Designing a minibinder against a Burkholderiales excisionase

The starting design is an 83-residue minibinder that lays its second and third helices against an excisionase from Burkholderiales, mainly along one loop and the end of the helix before it. Every structure described here, and every rise, fall or standstill in affinity, is a computational estimate rather than a measurement.

Target sequence, possibly one domain of the protein: MGAVLPFEPPVLAPPTVQLVSSRFVTIELAAAMTGFSPAAIRAKINKGVWLEDRQWIKREGRVLIDMKGYEKWVESGTA

Starting binder: SALEEVKAEIEELYKKLGPESRAAPRRLFDHVIEKFARYRGDKEKLERVKREAFRVHRNYKGERKAEFLYLLEKLISTLEAQQ

Predicted structure:
Amino acid sequence: MGAVLPFEPPVLAPPTVQLVSSRFVTIELAAAMTGFSPAAIRAKINKGVWLEDRQWIKREGRVLIDMKGYEKWVESGTA
Amino acid sequence: SALEEVKAEIEELYKKLGPESRAAPRRLFDHVIEKFARYRGDKEKLERVKREAFRVHRNYKGERKAEFLYLLEKLISTLEAQQ
Repeated sequence: MGAVLPFEPPVLAPPTVQLVSSRFVTIELAAAMTGFSPAAIRAKINKGVWLEDRQWIKREGRVLIDMKGYEKWVESGTA
Repeated sequence: SALEEVKAEIEELYKKLGPESRAAPRRLFDHVIEKFARYRGDKEKLERVKREAFRVHRNYKGERKAEFLYLLEKLISTLEAQQ
């Protein structure tokens, strides 16, 4: 006896969350976008795999990830 | 020049490390050189570059860590003299 598999109904209600493409994002959002854990991202910063003004910046006491810098890092495989 | 001499010593370190092992020191050396040129005259930003550089070295687990530090200090001293 198989269970009835749930399906996503054709719900016309708007989504409760809008995804916005943004160049500069928090570590948590960058983790969601890249698949790295937040801890892995902090380790990359701490070890200089990601460097200030290349993959991250600090603004108002906050670390933001530059997704363009991340993209360049992925493409180059080097710093 | 003094900067070209330090760069030549850094290239000798790269030869000793080989292509995989030199990646981390090279990222840092290139970064420091670029930012000292970009942030000329900006003492606060240059201090942040230095602080980042020494933190990265402190966390470095690769070979020739002492030589890496020596060259990092020499590079920064040379760049500061050219400010």

Residues belong to the binder unless labelled as the target's. From helix 2, R27 meets target G48 and V49, H31 rests on target L51 and R54, E34 pairs with target R54, and Y39 hydrogen-bonds to target D53. From helix 3, R48 and E52 meet target E52, while R55, V56 and N59 cover target I45 to G48. Each round edits the current lead and is compared with it.

Q: D42 lies in a loop and makes no lasting contact with the target. What does D42→N do?

A: Predicted affinity is higher, and the edit is kept. N42 makes no lasting contact either, so any benefit is indirect, perhaps from shedding a negative charge when the target loop is partly acidic.

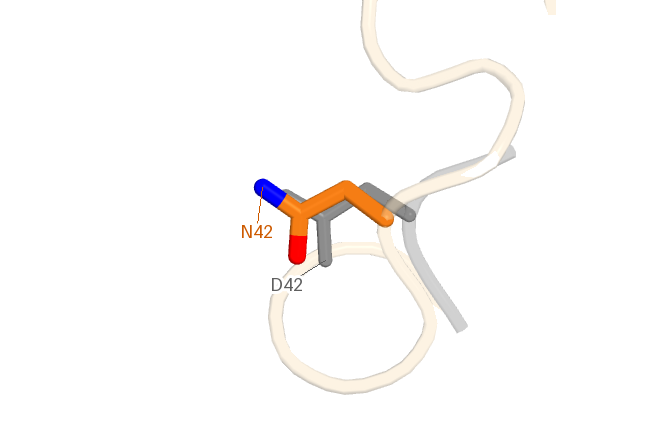
D42→N with no target residue near enough to draw; close-ups show old side chains in gray, new ones in orange and target residues in blue. In every panel, a dashed line is a polar contact in that particular model; the text follows the consensus of the predictions, so the two can differ.

Q: L28, on helix 2, only grazes target L51. What follows from L28→G?

A: Predicted affinity is much lower, and the binder cannot be placed reliably. So light a contact hardly explains this; glycine may destabilize the helix.

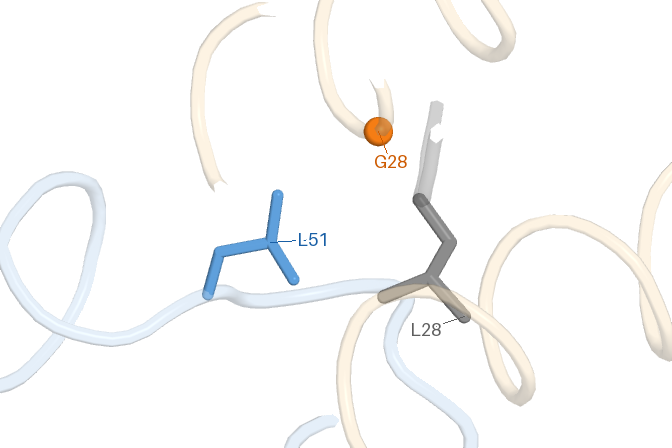
L28→G beside target L51.

Q: E34 forms a salt bridge with target R54. Binder E52 lies against target L51 and E52, bonding to the latter's backbone but bringing two acids close. How does E34→D/E52→S fare?

A: Much higher predicted affinity makes this the current lead. D34 keeps the bridge, S52 hydrogen-bonds to target E52, and K35 now engages target D53 and R54, although R48, R55 and V56 each give up a contact. Relief of charge repulsion is a plausible reason, but neither edit is tested alone.

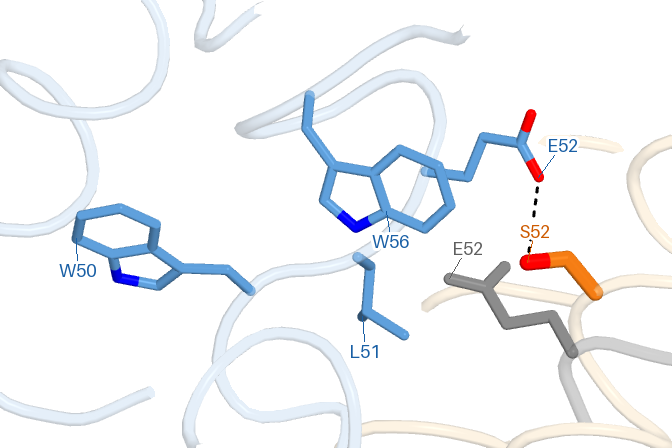
E52→S among target W50, L51, E52 and W56.

Q: K35 bonds to the backbone of target D53 and leans on target D53 and R54, close to the latter's positive charge. What about K35→R?

A: Lysine stays, as predicted affinity is lower. R35 retains the backbone bond and the like-charge neighbour but no longer packs against target D53. Its broader charged tip may fit less well.

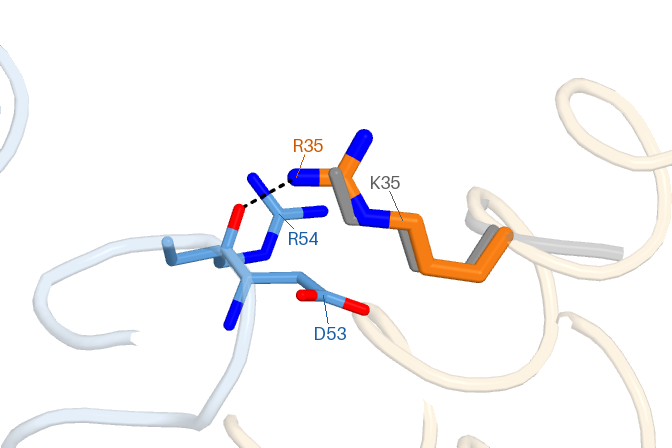
K35→R beside target D53 and R54.

Q: R27 hydrogen-bonds to the backbone of target G48 and touches target G48, V49 and A79. What happens with R27→Q?

A: The model gives much lower affinity and no dependable pose. Glutamine is shorter and neutral, and probably cannot both reach the backbone carbonyl and cover the valine.

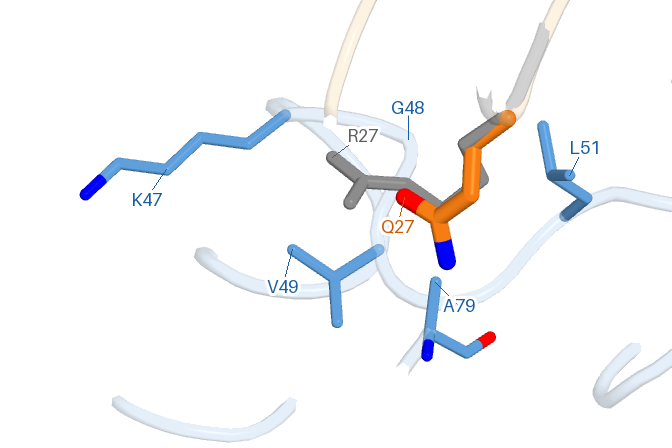
R27→Q, laid onto the earlier pose, near target K47, G48, V49, L51 and A79.

Q: K35 still sits against target D53 and R54, while Y60, in a loop, has no regular target partner. What comes of K35→M/Y60→F?

A: The pair is dropped, with much lower predicted affinity. M35 only brushes target D53 and R54, and F60 gains no partner. R48 switches its salt bridge from target D53 to E52, and H31 bonds to the target E52 backbone. This round cannot say which edit is responsible.

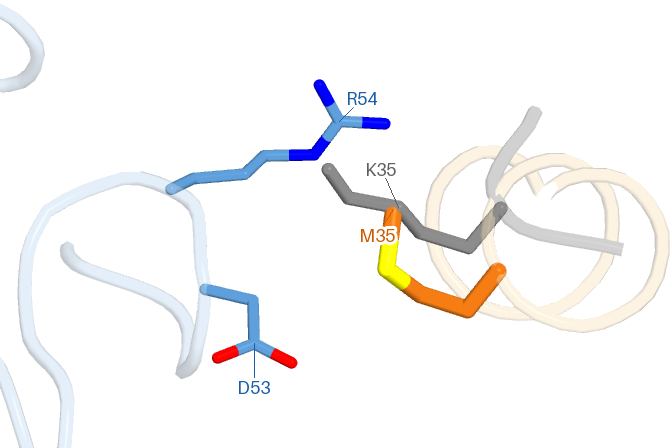
K35→M near target D53 and R54.

Q: H31 rests on target L51 and R54 and hydrogen-bonds to the latter; R55 by now just skims target W56. What does H31→F/R55→L bring?

A: Predicted affinity is far lower, and no pose can be trusted. Phenylalanine keeps a ring but cannot hydrogen-bond, which may matter, though the leucine could also be responsible.

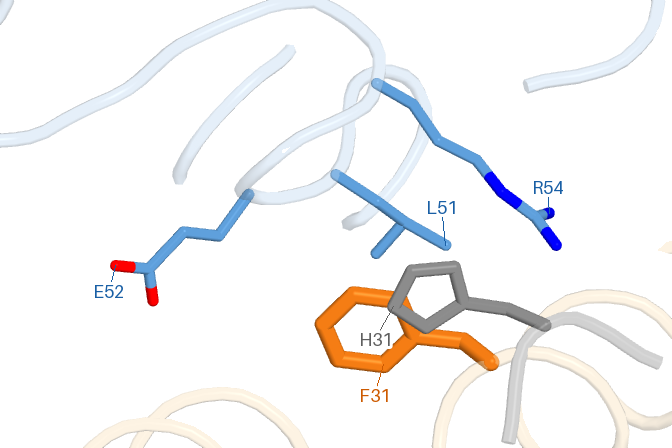
H31→F near target L51, E52 and R54.

Q: P25, on helix 2, makes no persistent target contact, and K35 holds the target D53 backbone. How does P25→I/K35→M compare?

A: Predicted affinity is about the same, so the current lead stands. I25 stays clear of the target, M35 hardly touches it, and R38 comes near the like-charged target R54. Methionine seems tolerable here, which casts suspicion on Y60→F in the previous round.

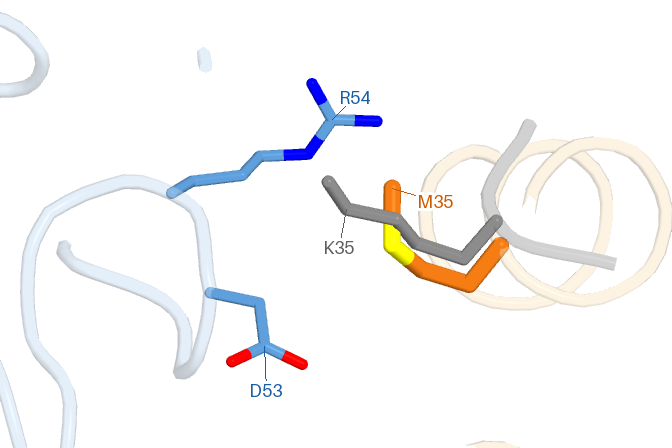
K35→M beside target D53 and R54.

Q: S52 hydrogen-bonds to target E52, and the loop residue R64 has no stable target contact. Where does S52→Q/R64→H lead?

A: To much lower predicted affinity and an uncertain placement. Glutamine may be too long for the serine's spot, although the loop edit cannot be ruled out.

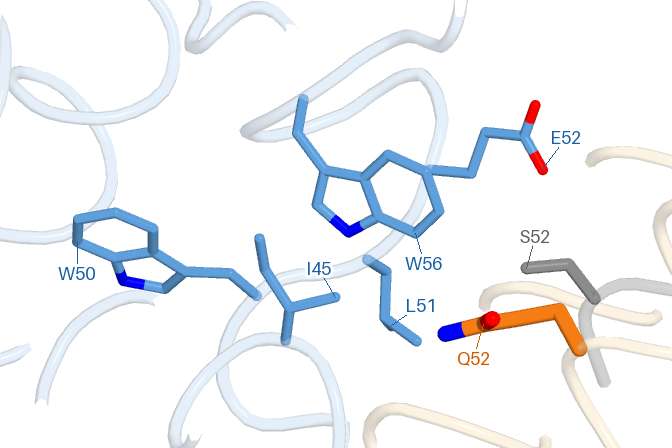
S52→Q among target I45, W50, L51, E52 and W56.

Q: S52 bonds to target E52, and V56, a turn further along helix 3, sits on target G48. What about S52→E/V56→L?

A: Computed affinity is much lower, without a convincing pose. Glutamate would restore the acid-to-acid approach, and leucine may crowd the target backbone. The starting design did dock with E52, so that residue alone may not explain the lost pose.

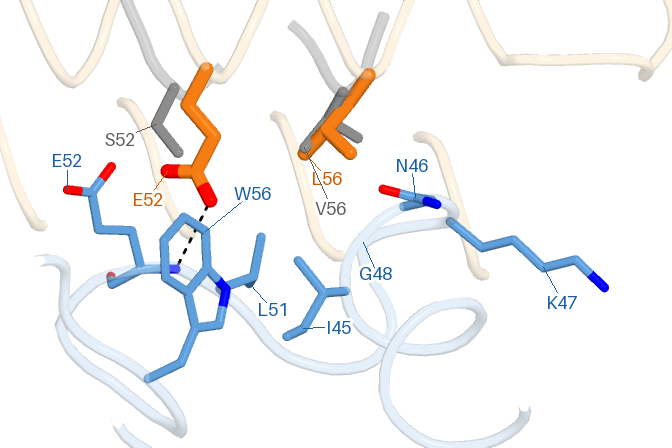
S52→E/V56→L near target I45 to G48, L51, E52 and W56.

Q: D34 pairs with target R54, while R48 lies on target E52 and pairs with target D53. What is the effect of D34→E/R48→E?

A: Predicted affinity is far lower, and the docking becomes unreliable. Since E34 formed its bridge in the starting design, the likelier cause is E48, an acid facing two target acids.

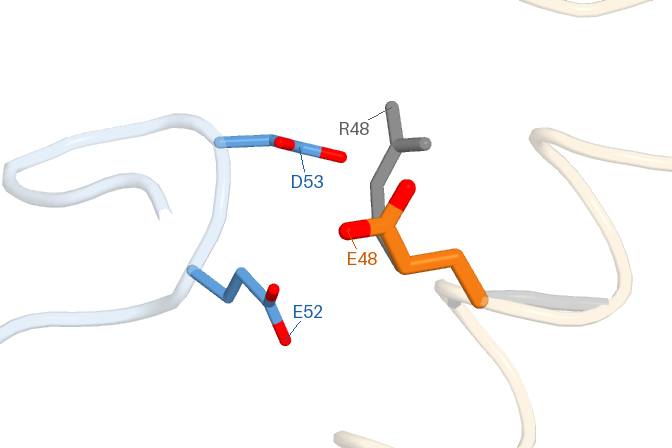
R48→E, laid onto the earlier pose, beside target E52 and D53.

Q: H31 covers target L51 and R54, and N59 hydrogen-bonds to the backbone of target N46. How does H31→D/N59→L turn out?

A: No credible complex emerges, and predicted affinity is much lower. Aspartate offers little surface for packing, and leucine's side chain cannot bond to a backbone; either loss could matter.

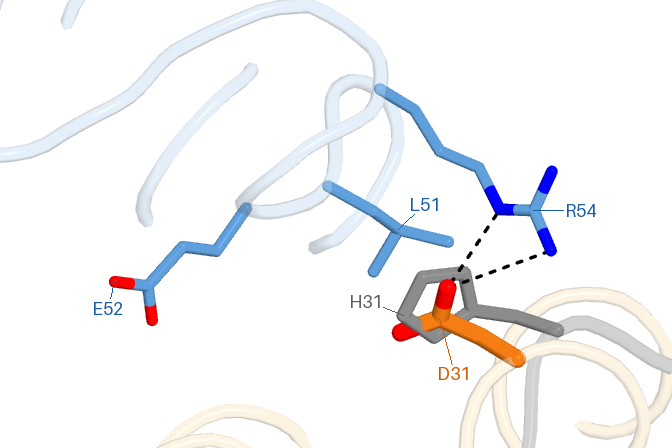
H31→D near target L51, E52 and R54.

Q: H31 has those same partners, target L51 and R54, and K61 sits in a loop without a lasting target contact. What does H31→Y/K61→D do?

A: Predicted affinity is higher, and both edits join the current lead. Y31 keeps the packing and hydrogen-bonds to the target E52 backbone in place of target R54. D61 gains a salt bridge with target K47, while K35 stops leaning on target R54. Either new bond could account for the gain.

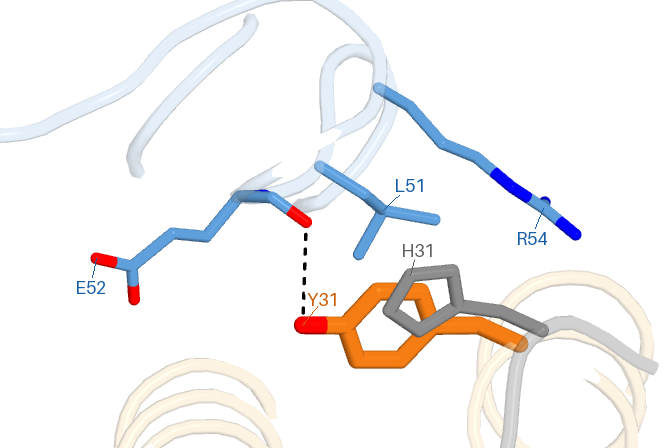
H31→Y beside target L51, E52 and R54.

Q: L28 grazes target L51, and R48 engages target E52 and D53. What follows from L28→R/R48→K?

A: Much lower predicted affinity, with the pose left in doubt. Lysine keeps the charge but has less reach. Glycine at 28 also fared poorly, so leucine may be needed there, perhaps to support the binder's fold.

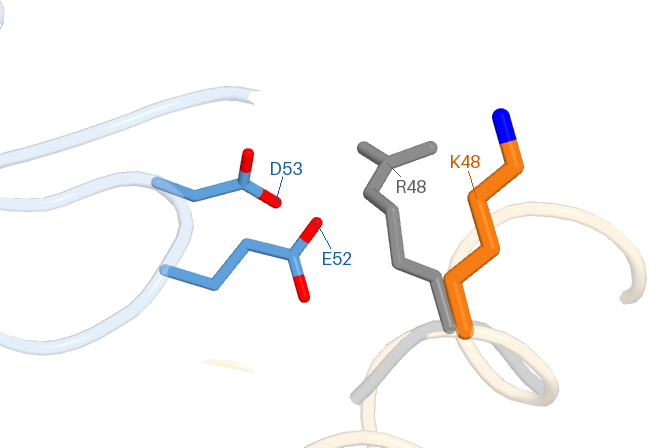
R48→K, laid onto the earlier pose, near target E52 and D53.

Q: Y31 rests on target L51 and R54 and bonds to the target E52 backbone; S52 touches and bonds to that same glutamate. What about Y31→N/S52→Y?

A: Predicted affinity is much lower. Y52 finds new partners, bonding to the backbone of target I45 and W50 and lying against target I45, L51 and W56. But N31 retains only target L51, and K35 trades the target D53 backbone for that of target E52. The new contacts apparently do not repay the disturbance along the loop.

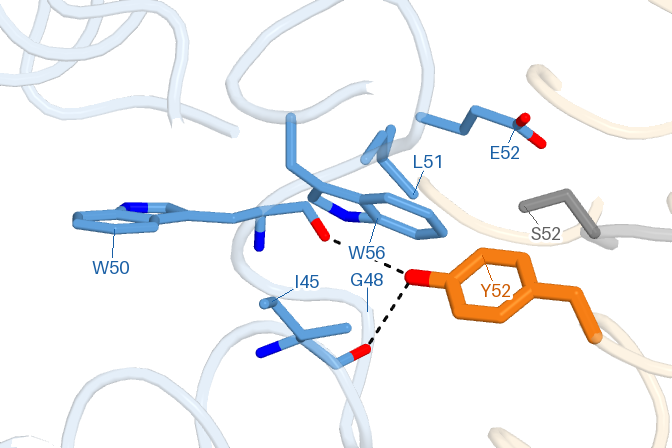
S52→Y among target I45, G48, W50, L51, E52 and W56.

Q: Y39 touches and hydrogen-bonds to target D53, and V56 covers target G48. What happens with Y39→A/V56→A?

A: The modelled affinity is far lower. A56 still meets target G48, but A39 loses its hold and the binder shifts. R27 leaves target G48 and V49 for target W73 and S76, and K35 releases the target D53 backbone. The two larger side chains may help fix the binder's position.

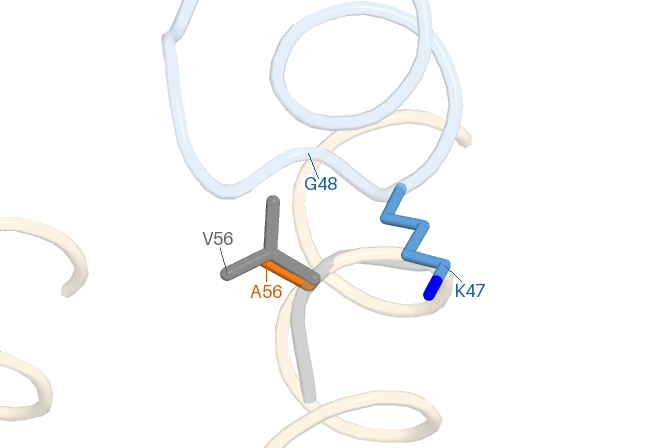
V56→A near target K47 and G48, with the old binder laid onto the new pose.

Q: K35 touches target D53 and bonds to its backbone, near the positive target R54. What does K35→M do alone?

A: Predicted affinity is essentially unchanged, and lysine is retained. M35 makes only glancing contact, R38 approaches target R54, and R48 adds a bridge to target E52. The lost bond and the relieved repulsion may roughly cancel.

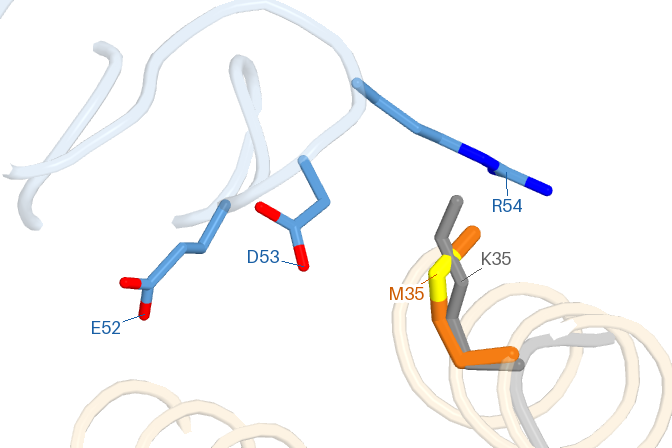
K35→M near target E52, D53 and R54.

The best design overall carries H31→Y/E34→D/D42→N/E52→S/K61→D. Its predicted affinity is much higher than the starting design's, and its interface is modelled with confidence.

Final binder: SALEEVKAEIEELYKKLGPESRAAPRRLFDYVIDKFARYRGNKEKLERVKRSAFRVHRNYDGERKAEFLYLLEKLISTLEAQQ

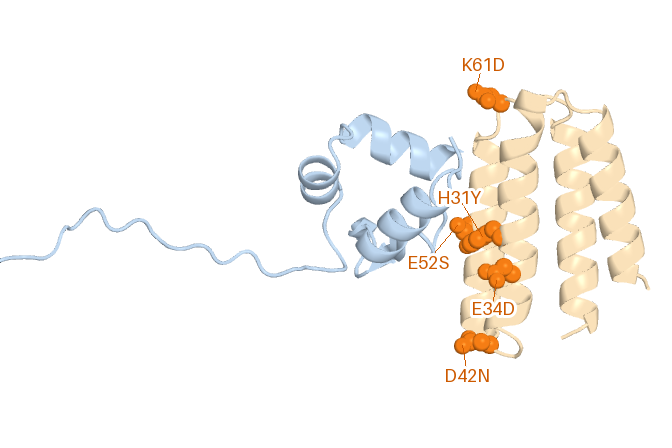
The final complex, with the target in pale blue, the binder in pale orange and side chains that differ from the start as orange spheres.

What does this target want? The predictions favor a binder that follows its N46 to R54 stretch, bonding to exposed backbone and complementing each charge. On helix 2, that means arginine at 27 for target G48 and V49, a hydrogen-bonding ring at 31 over target L51 and R54, an acid at 34 for target R54, and tyrosine at 39 for target D53. Position 35 accepts lysine or methionine more readily than arginine.

On helix 3 and the loop beyond, they favor arginine at 48 facing the target's acidic pair, a small polar serine at 52, valine at 56 against target G48, asparagine at 59 for the target N46 backbone, and aspartate at 61 opposite target K47.

They argue against acids facing target E52 and D53, bulk at 52, and replacing L28 or, probably, Y60, even though those two scarcely meet the target. Most of these preferences come from paired edits, so the clearest single-position evidence is at 27, 28 and 35, along with the indirect gain from asparagine at 42.